The target was aspartyl-tRNA amidotransferase.

Target sequence: MSLRKQIMDDLKAAMKAGQSDKVSQIRGITAKIKDLDVAARASGAEVADPDIISALRSMIKSRTESAKMYRDGGRPELAENEEGEIATIQSYLPPELSEGTLKAAIEEAVKATGAASMKDMGKVMGVLKERFGADLDPAKASGLVKARLSA

Starting binder sequence: GMEGLSPEIRRIIERARRRVARRAREYRERARRGGRAVLTRAERRDFDEAMDALVDILMESPDLSARQLRFILRLAMRIAREMREALRRQ

Backbone model:
């Protein structure tokens, strides 16, 4: 079942159950998917599950930053709203690769590409993306690759 | 409003609204005469199908404006509320 279908089914269920917070959170996701659909139409592309997953990760990053700002600014109720949205968005993402799994895969990719410096970042990331597809969080992986190549 | 919606989308919305209105009237009439009424299987199915059709438009129609999306969402939410209220009275 596609992620789009899953999100649509969840929206229907939340509406029927009167879960107004959940409806609001899922509507934010459907609005983002709509934005992706509009952008893809301009280039003749179709939005697939990996595109949606990438957008959801970006939404989590943005909301995590907002939650920190609200807590630092003494607005914990607004931070909690962001955190609730994050939790709902996370439920649609693949399980996070463990740091151990990711570090081991980075060592293998460095070996396979002959990577020695930051100039080789793209080669290493390419191997990881080929291996893990949508399970890879590129932001987390790039940070670990950067640390490895800079050591 | 229905302004600016494609004829196909308008037909889907109008069919959904008519089916819900008919079933809601039938349910309310039974409740008024008998006091306590239960949604029939057909009534539950028609409410579910109407709401599903509206949500499908939200997710699968590429050319809807934000205003049109809000309008369709409000219709779906109204149908869902009517279902919940009828079930609560059972």
């Amino acid at each position: 079942m596609s992620l789009r279908k899953q999100i649509m089914d969840d929206l229907k269920a939340a509406m029927k159950a009167g879960q107004s917070d959940k409806v609001s959170q899922i509507r934010g996701i459907t609005a983002k998917i709509k934005d992706l659909d509009v952008a893809a139409r301009a280039s003749g592309a179709e939005v697939a599950d990996p595109d949606i997953i990438s957008a959801l990760r970006s939404m989590i990053k943005s909301r995590t930053e907002s939650a920190k700002m609200y807590r630092d600014g003494g607005r914990p109720e607004l931070a909690e709203n962001e955190e609730g949205e994050i939790a709902t968005i996370q439920s649609y993402l693949p399980p996070e690769l463990s740091e151990g799994t990711l570090k081991a895969a980075i060592e293998e990719a460095v070996k396979a590409t002959g990577a020695a410096s930051m100039k080789d970042m793209g080669k290493v990331m390419g191997v990881l993306k080929e291996r893990f597809g949508a399970d890879l969080d590129p932001a987390k992986a790039s940070g670990l690759v950067k640390a490895r190549l800079s050591a | 409003g229905m302004e600016g919606l494609s004829p196909e989308i308008r037909r889907i919305i109008e069919r959904a609204r008519r089916r819900v209105a008919r079933r809601a009237r039938e349910y309310r009439e039974r409740a008024r005469r008998g006091g306590r009424a239960v949604l029939t299987r057909a009534e539950r199915r028609d409410f579910d199908e109407a709401m599903d059709a509206l949500v499908d438009i939200l997710m699968e129609s590429p050319d809807l404006s934000a205003r049109q999306l809000r309008f369709i969402l409000r219709l779906a939410m109204r149908i869902a509320r009517e279902m919940r209220e009828a079930l609560r009275r059972q």

Every structure, and every verdict on whether a change helped binding, was computed rather than measured.

When the starting binder was edited by Met59→Leu, Leu73→Lys and Arg84→Lys, it was predicted to bind less strongly. Originally, Met59 in binder helix 2 lay against target Met8 and Thr30. In helix 3, Leu73 touched target Met15 and Arg27, and Arg84 hydrogen-bonded to the backbone of that Met15. The variant could not be placed reliably, so repulsion between Lys73 and target Arg27 was only a guess. The start remained the running best.

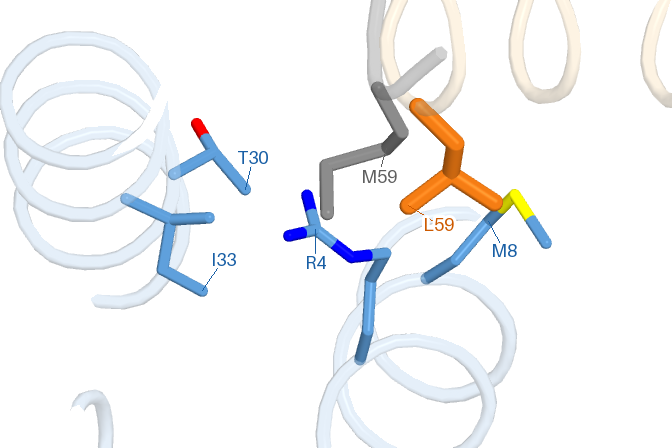
Met59→Leu is overlaid on the earlier pose, with the old side chain gray, the new one orange, and target Arg4, Met8, Thr30 and Ile33 blue. The close-ups each come from a single predicted structure, whose polar contacts are dashed; only those that persist from model to model count as bonds in the text.

So here was the deal with the Met59→Leu, Ala76→Trp and Met77→Phe variant: its predicted binding was worse. Ala76 and Met77, in binder helix 3, had both rested on target Met15, with Met77 also reaching target Val23. Aromatic rings may have crowded that patch, but no dependable model of the complex emerged to show it.

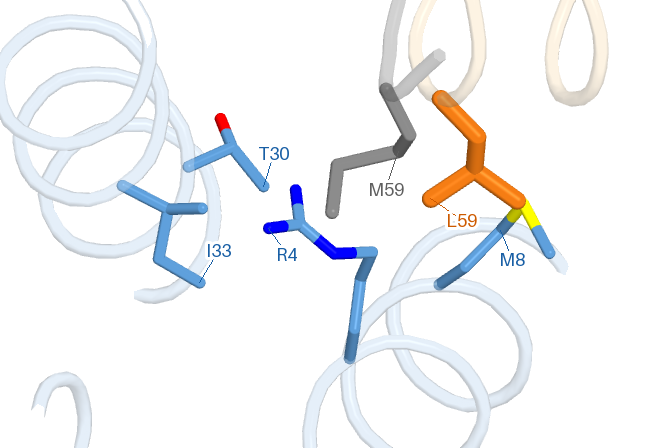
Met59→Leu is overlaid on the earlier pose beside target Arg4, Met8, Thr30 and Ile33.

Taken as a set, Met59→Tyr, Ala76→Glu and Ala80→Lys appeared to disfavor binding in the prediction. Again the binder's placement was uncertain. Both alanines had faced target Met15, so charged groups plausibly made poor neighbors for its greasy side chain, though the tyrosine could have shared the blame.

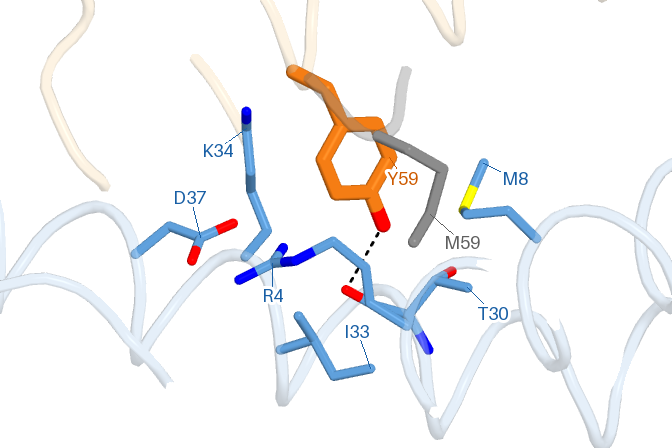
Met59→Tyr is shown with target Arg4, Met8, Thr30, Ile33, Lys34 and Asp37.

Versus the running best, the variant with Met59→Phe and Leu73→Tyr was predicted to bind better. Phe59 kept the contacts with target Met8 and Thr30 and added Ile7 and Leu11, while Tyr73 kept target Met15 and Arg27 and added Val23. Covering more nonpolar surface may have helped, though neither ring was tested alone here. Both changes were carried forward.

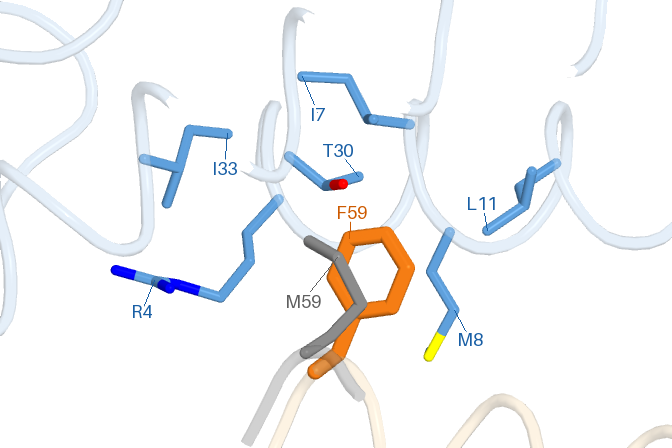
Met59→Phe is shown with target Arg4, Ile7, Met8, Leu11, Thr30 and Ile33.

The computed effect of Leu69→Glu, Tyr73→Phe and Ala86→Met on binding, judged against the running best, was an improvement. In binder helix 3, Leu69 had simply leaned on target Lys34; glutamate kept that contact and added a salt bridge. Phe73 met the same residues as the tyrosine, and position 86 had no consistent target contact before or after. The charge pair was a plausible but unproven cause, and all three changes entered the running best.

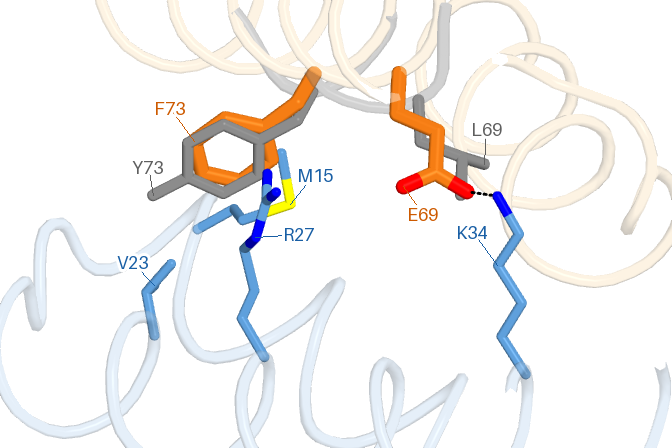
Tyr73→Phe and Leu69→Glu are shown with target Met15, Val23, Arg27 and Lys34.

When this binder was edited by Phe59→Met, it was predicted to bind about as strongly. Methionine gave up target Ile7 and Leu11 but still covered Met8 and Thr30. Apparently a flexible hydrophobic side chain was enough in this setting, and the ring's extra reach added little. With no gain from the swap, Phe59 stayed.

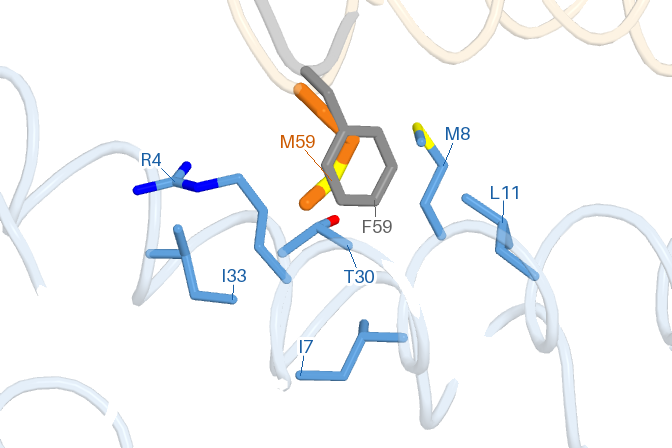
Phe59→Met is shown with target Arg4, Ile7, Met8, Leu11, Thr30 and Ile33.

Here was the deal with the Asp56→Thr variant: modelled binding was about the same. Asp56, in binder helix 2, had formed a salt bridge with target Lys12, whereas threonine only grazed target Met8. The bridge seemed dispensable, perhaps because binder Asp52 also paired with that lysine. The running best kept Asp56.

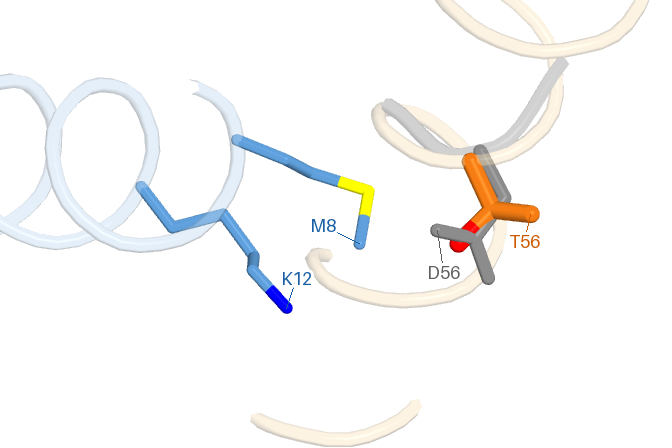
Asp56→Thr is shown with target Met8 and Lys12.

Taken on its own, Phe73→Leu appeared binding-neutral in the calculation. Leucine held on to target Met15 and Arg27 but lost Val23. Meanwhile, binder Met77 picked up that valine, and binder Glu69 gained a salt bridge to target Arg27, so the neighbors may have compensated for the smaller side chain. Phe73 was retained.

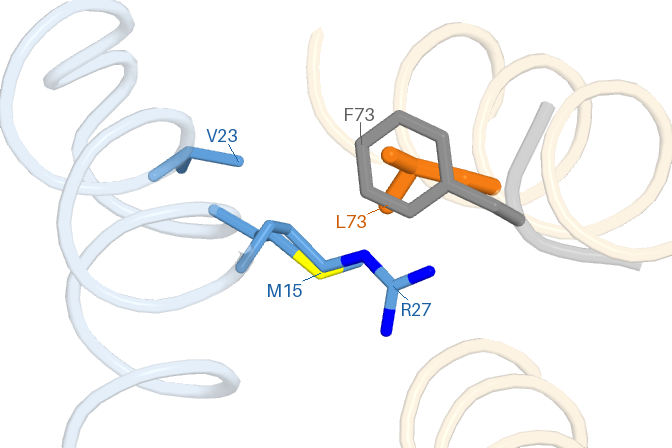
Phe73→Leu is shown with target Met15, Val23 and Arg27.

Versus the running best, the Asp63→Tyr and Ala76→Leu variant was expected to bind worse. Asp63, in a binder loop, had made a salt bridge with target Arg41, which the uncharged tyrosine hardly reached. Leu76 settled against target Met15, but binder Val55 lost that methionine and binder Asp56 lost its bridge to target Lys12. Either the missing charge or the added bulk could have been responsible.

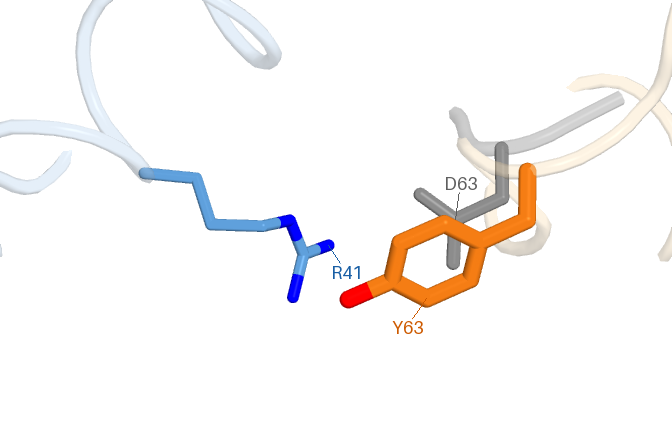
Asp63→Tyr is shown with target Arg41.

The predicted effect of Glu69→Ala and Phe73→Val on binding was a large reduction from the running best. These changes removed the acid that paired with target Lys34 and shrank the side chain spanning target Met15, Val23 and Arg27. Binder helix 3 probably lost much of its grip, although there was no trustworthy structure to confirm that.

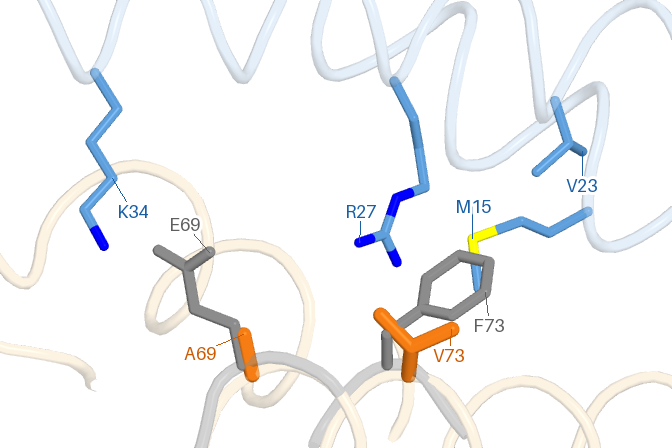
Phe73→Val and Glu69→Ala are overlaid on the earlier pose beside target Met15, Val23, Arg27 and Lys34.

When the running best was edited by Asp48→Trp, Phe59→Met and Arg84→Lys, it was computed to bind roughly as strongly. In binder helix 2, Trp48 replaced a salt bridge to target Lys16 with packing against it. Met59 again gave up target Ile7 and Leu11. Lys84 lost the hydrogen bond to the target's Met15 backbone and only skimmed its Lys16, Ala17 and Gly18. Those interactions may have mattered little, or gains and losses may have cancelled. None of the changes was kept.

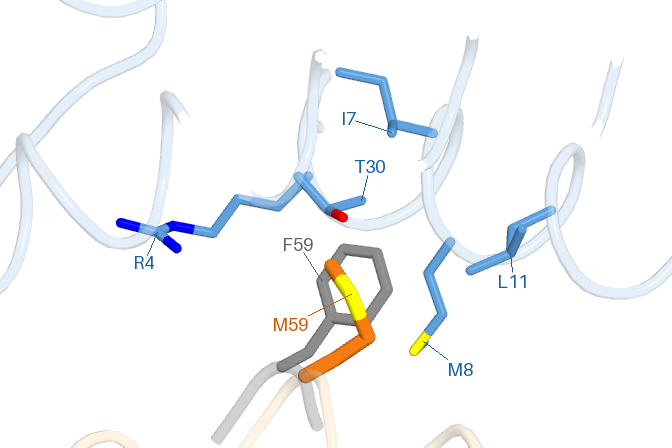
Phe59→Met is shown with target Arg4, Ile7, Met8, Leu11 and Thr30.

As for the Asp56→Glu variant, its predicted binding was about the same. The longer acid lay against target Met8 instead of pairing with target Lys12, so preserving the charge did not preserve the salt bridge. As with threonine, losing that bridge seemed to cost little, and Asp56 stayed.

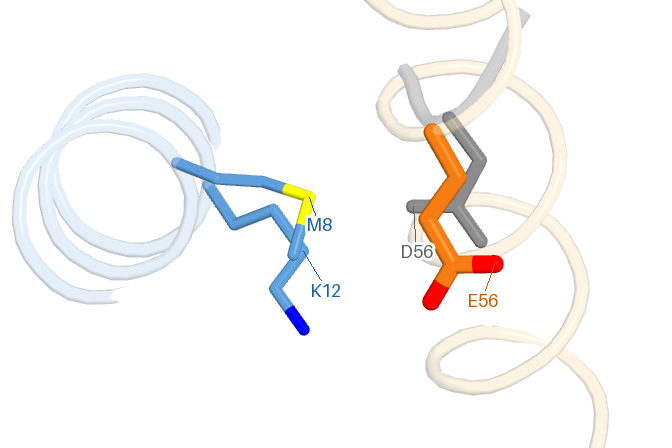
Asp56→Glu is shown with target Met8 and Lys12.

Taken together, Glu69→Leu, Phe73→Leu and Met77→Asp appeared to disfavor modelled binding heavily. Leu69 still touched target Lys34 but could not form a salt bridge, Leu73 kept only target Arg27, and Asp77 scarcely met target Met15, where methionine had rested. Since Phe73→Leu alone had been tolerated, suspicion fell on the lost charge pair, the acid beside a hydrophobic patch, or the combination.

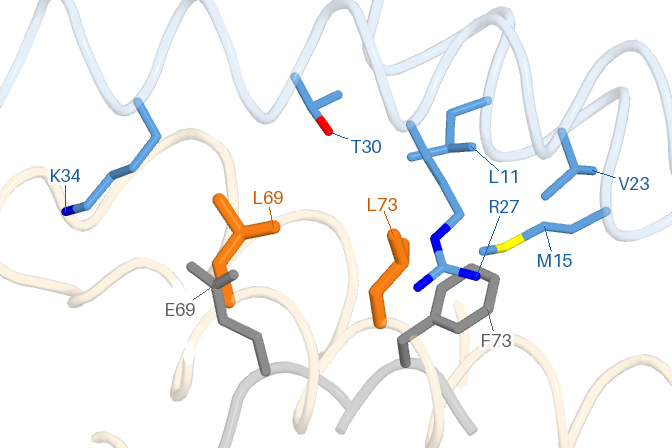
Phe73→Leu and Glu69→Leu are shown with target Leu11, Met15, Val23, Arg27, Thr30 and Lys34.

Versus the running best, the variant with Asp52→Gln, Leu64→Asp and Met77→Ile was predicted to bind far worse. In binder helix 2, Gln52 made a hydrogen bond to target Lys12 in place of a salt bridge, and Val55 and Asp56 lost their holds on that lysine too. In the binder loop, Asp64 lost the backbone hydrogen bond that Leu64 had made to target Lys34, while Ile77 still met target Met15. Loosening around both lysines was a reasonable explanation, though no single change could be blamed.

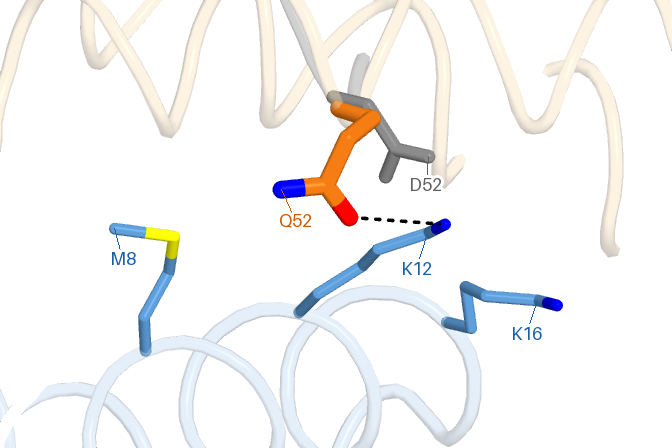
Asp52→Gln is shown with target Met8, Lys12 and Lys16.

The computed effect of Arg84→Leu on binding, judged against the running best, was an improvement. Arginine had hydrogen-bonded to the target's Met15 backbone and lain along its Lys16, Ala17 and Gly18. Leucine touched only Ala17, and binder Asp48 also lost its salt bridge to target Lys16. The contacts did not explain the gain, though a compact nonpolar side chain may have been cheaper to shield from water. Leu84 joined the running best.

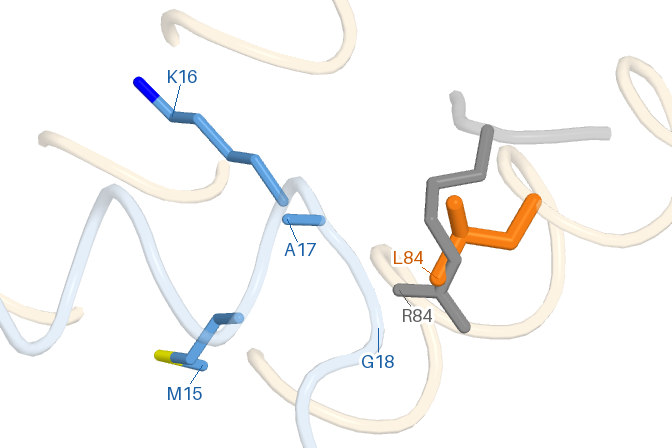
Arg84→Leu is shown with target Met15, Lys16, Ala17 and Gly18.

When this binder was edited by Asp48→Glu and Val55→Trp, it was predicted to bind much less strongly. Val55 had sat against target Lys12 and Met15, and tryptophan reached target Met8 and Leu11 as well. However, Glu48 only brushed target Lys16, binder Phe59 lost target Ile7, and the bridge to target Lys12 passed from binder Asp56 to Asp52. The bulky ring may have won its contacts by disturbing the fit of helix 2.

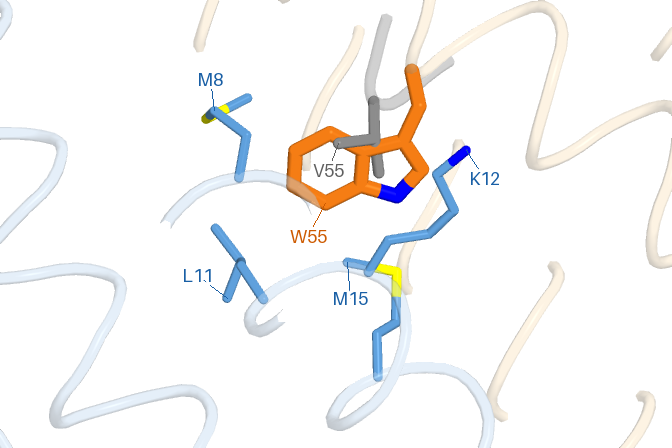
Val55→Trp is shown with target Met8, Leu11, Lys12 and Met15.

So here was the deal with the Ala76→Arg variant: its expected binding was far worse. Alanine had made only glancing contact with target Met15, and the arginine variant gave no credible bound arrangement. Tryptophan, glutamate and leucine at this position had also appeared in losing variants, albeit with other changes. Their chemistry differed but all were larger than alanine, which suggested a shortage of room.

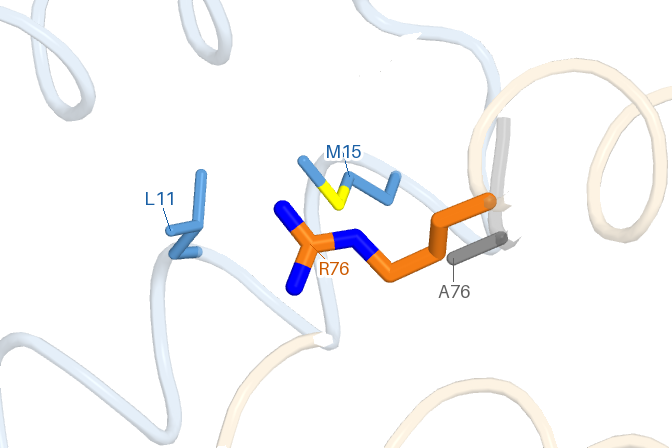
Ala76→Arg is shown with target Leu11 and Met15.

Taken as a pair, Asp52→Gly and Glu69→Lys appeared to disfavor binding sharply in the prediction. In the running best, Asp52 lay against target Lys12 and formed a salt bridge with target Lys16; glycine retained just a faint touch of Lys12. Lys69 lost the bridge to target Lys34 and found no lasting partner. Lost charge pairs, repulsion between lysines and glycine's tendency to weaken helices could all have contributed.

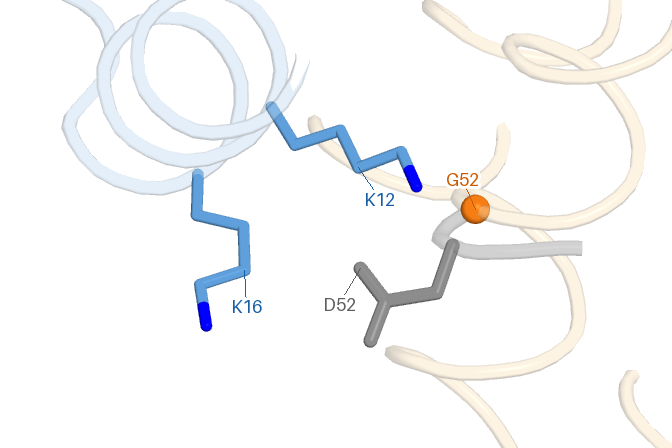
Asp52→Gly is shown with target Lys12 and Lys16.

The best design overall differed from the start by Met59→Phe, Leu69→Glu, Leu73→Phe, Arg84→Leu and Ala86→Met. It was predicted to bind far better than the start, and its interface was modelled with confidence.

Final binder sequence: GMEGLSPEIRRIIERARRRVARRAREYRERARRGGRAVLTRAERRDFDEAMDALVDILFESPDLSARQERFIFRLAMRIAREMLEMLRRQ

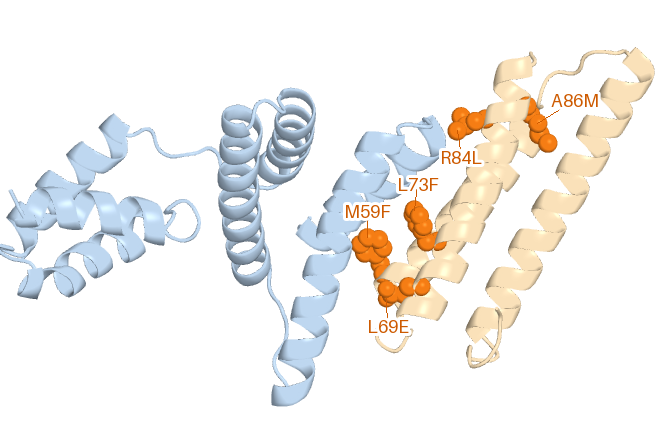
The final complex is shown with the target pale blue, the binder pale orange, and side chains that differ from the start as orange spheres.

So what did this target want? The predictions favored a hydrophobic center on binder helices 2 and 3. That meant phenylalanine or methionine at 59 against target Met8 and Thr30, phenylalanine or leucine at 73 beside target Arg27, and Val55 and Met77 on target Met15. At the edge, they preferred leucine to arginine at 84, next to target Ala17.

Around that center, they favored acids facing the target's basic residues: Glu69 for target Lys34, Asp52 for target Lys12 and Lys16, and possibly Asp63 near target Arg41. That evidence came from combined changes, and not every salt bridge counted, since binder position 56 tolerated threonine or glutamate.

The predictions argued against enlarging binder Ala76, most directly with arginine. Less certainly, they also argued against a bulky ring at 55, a side chain as small as valine at 73, charges at 73, 77 or 80 near target Met15, and giving up the acids at 52 and 69.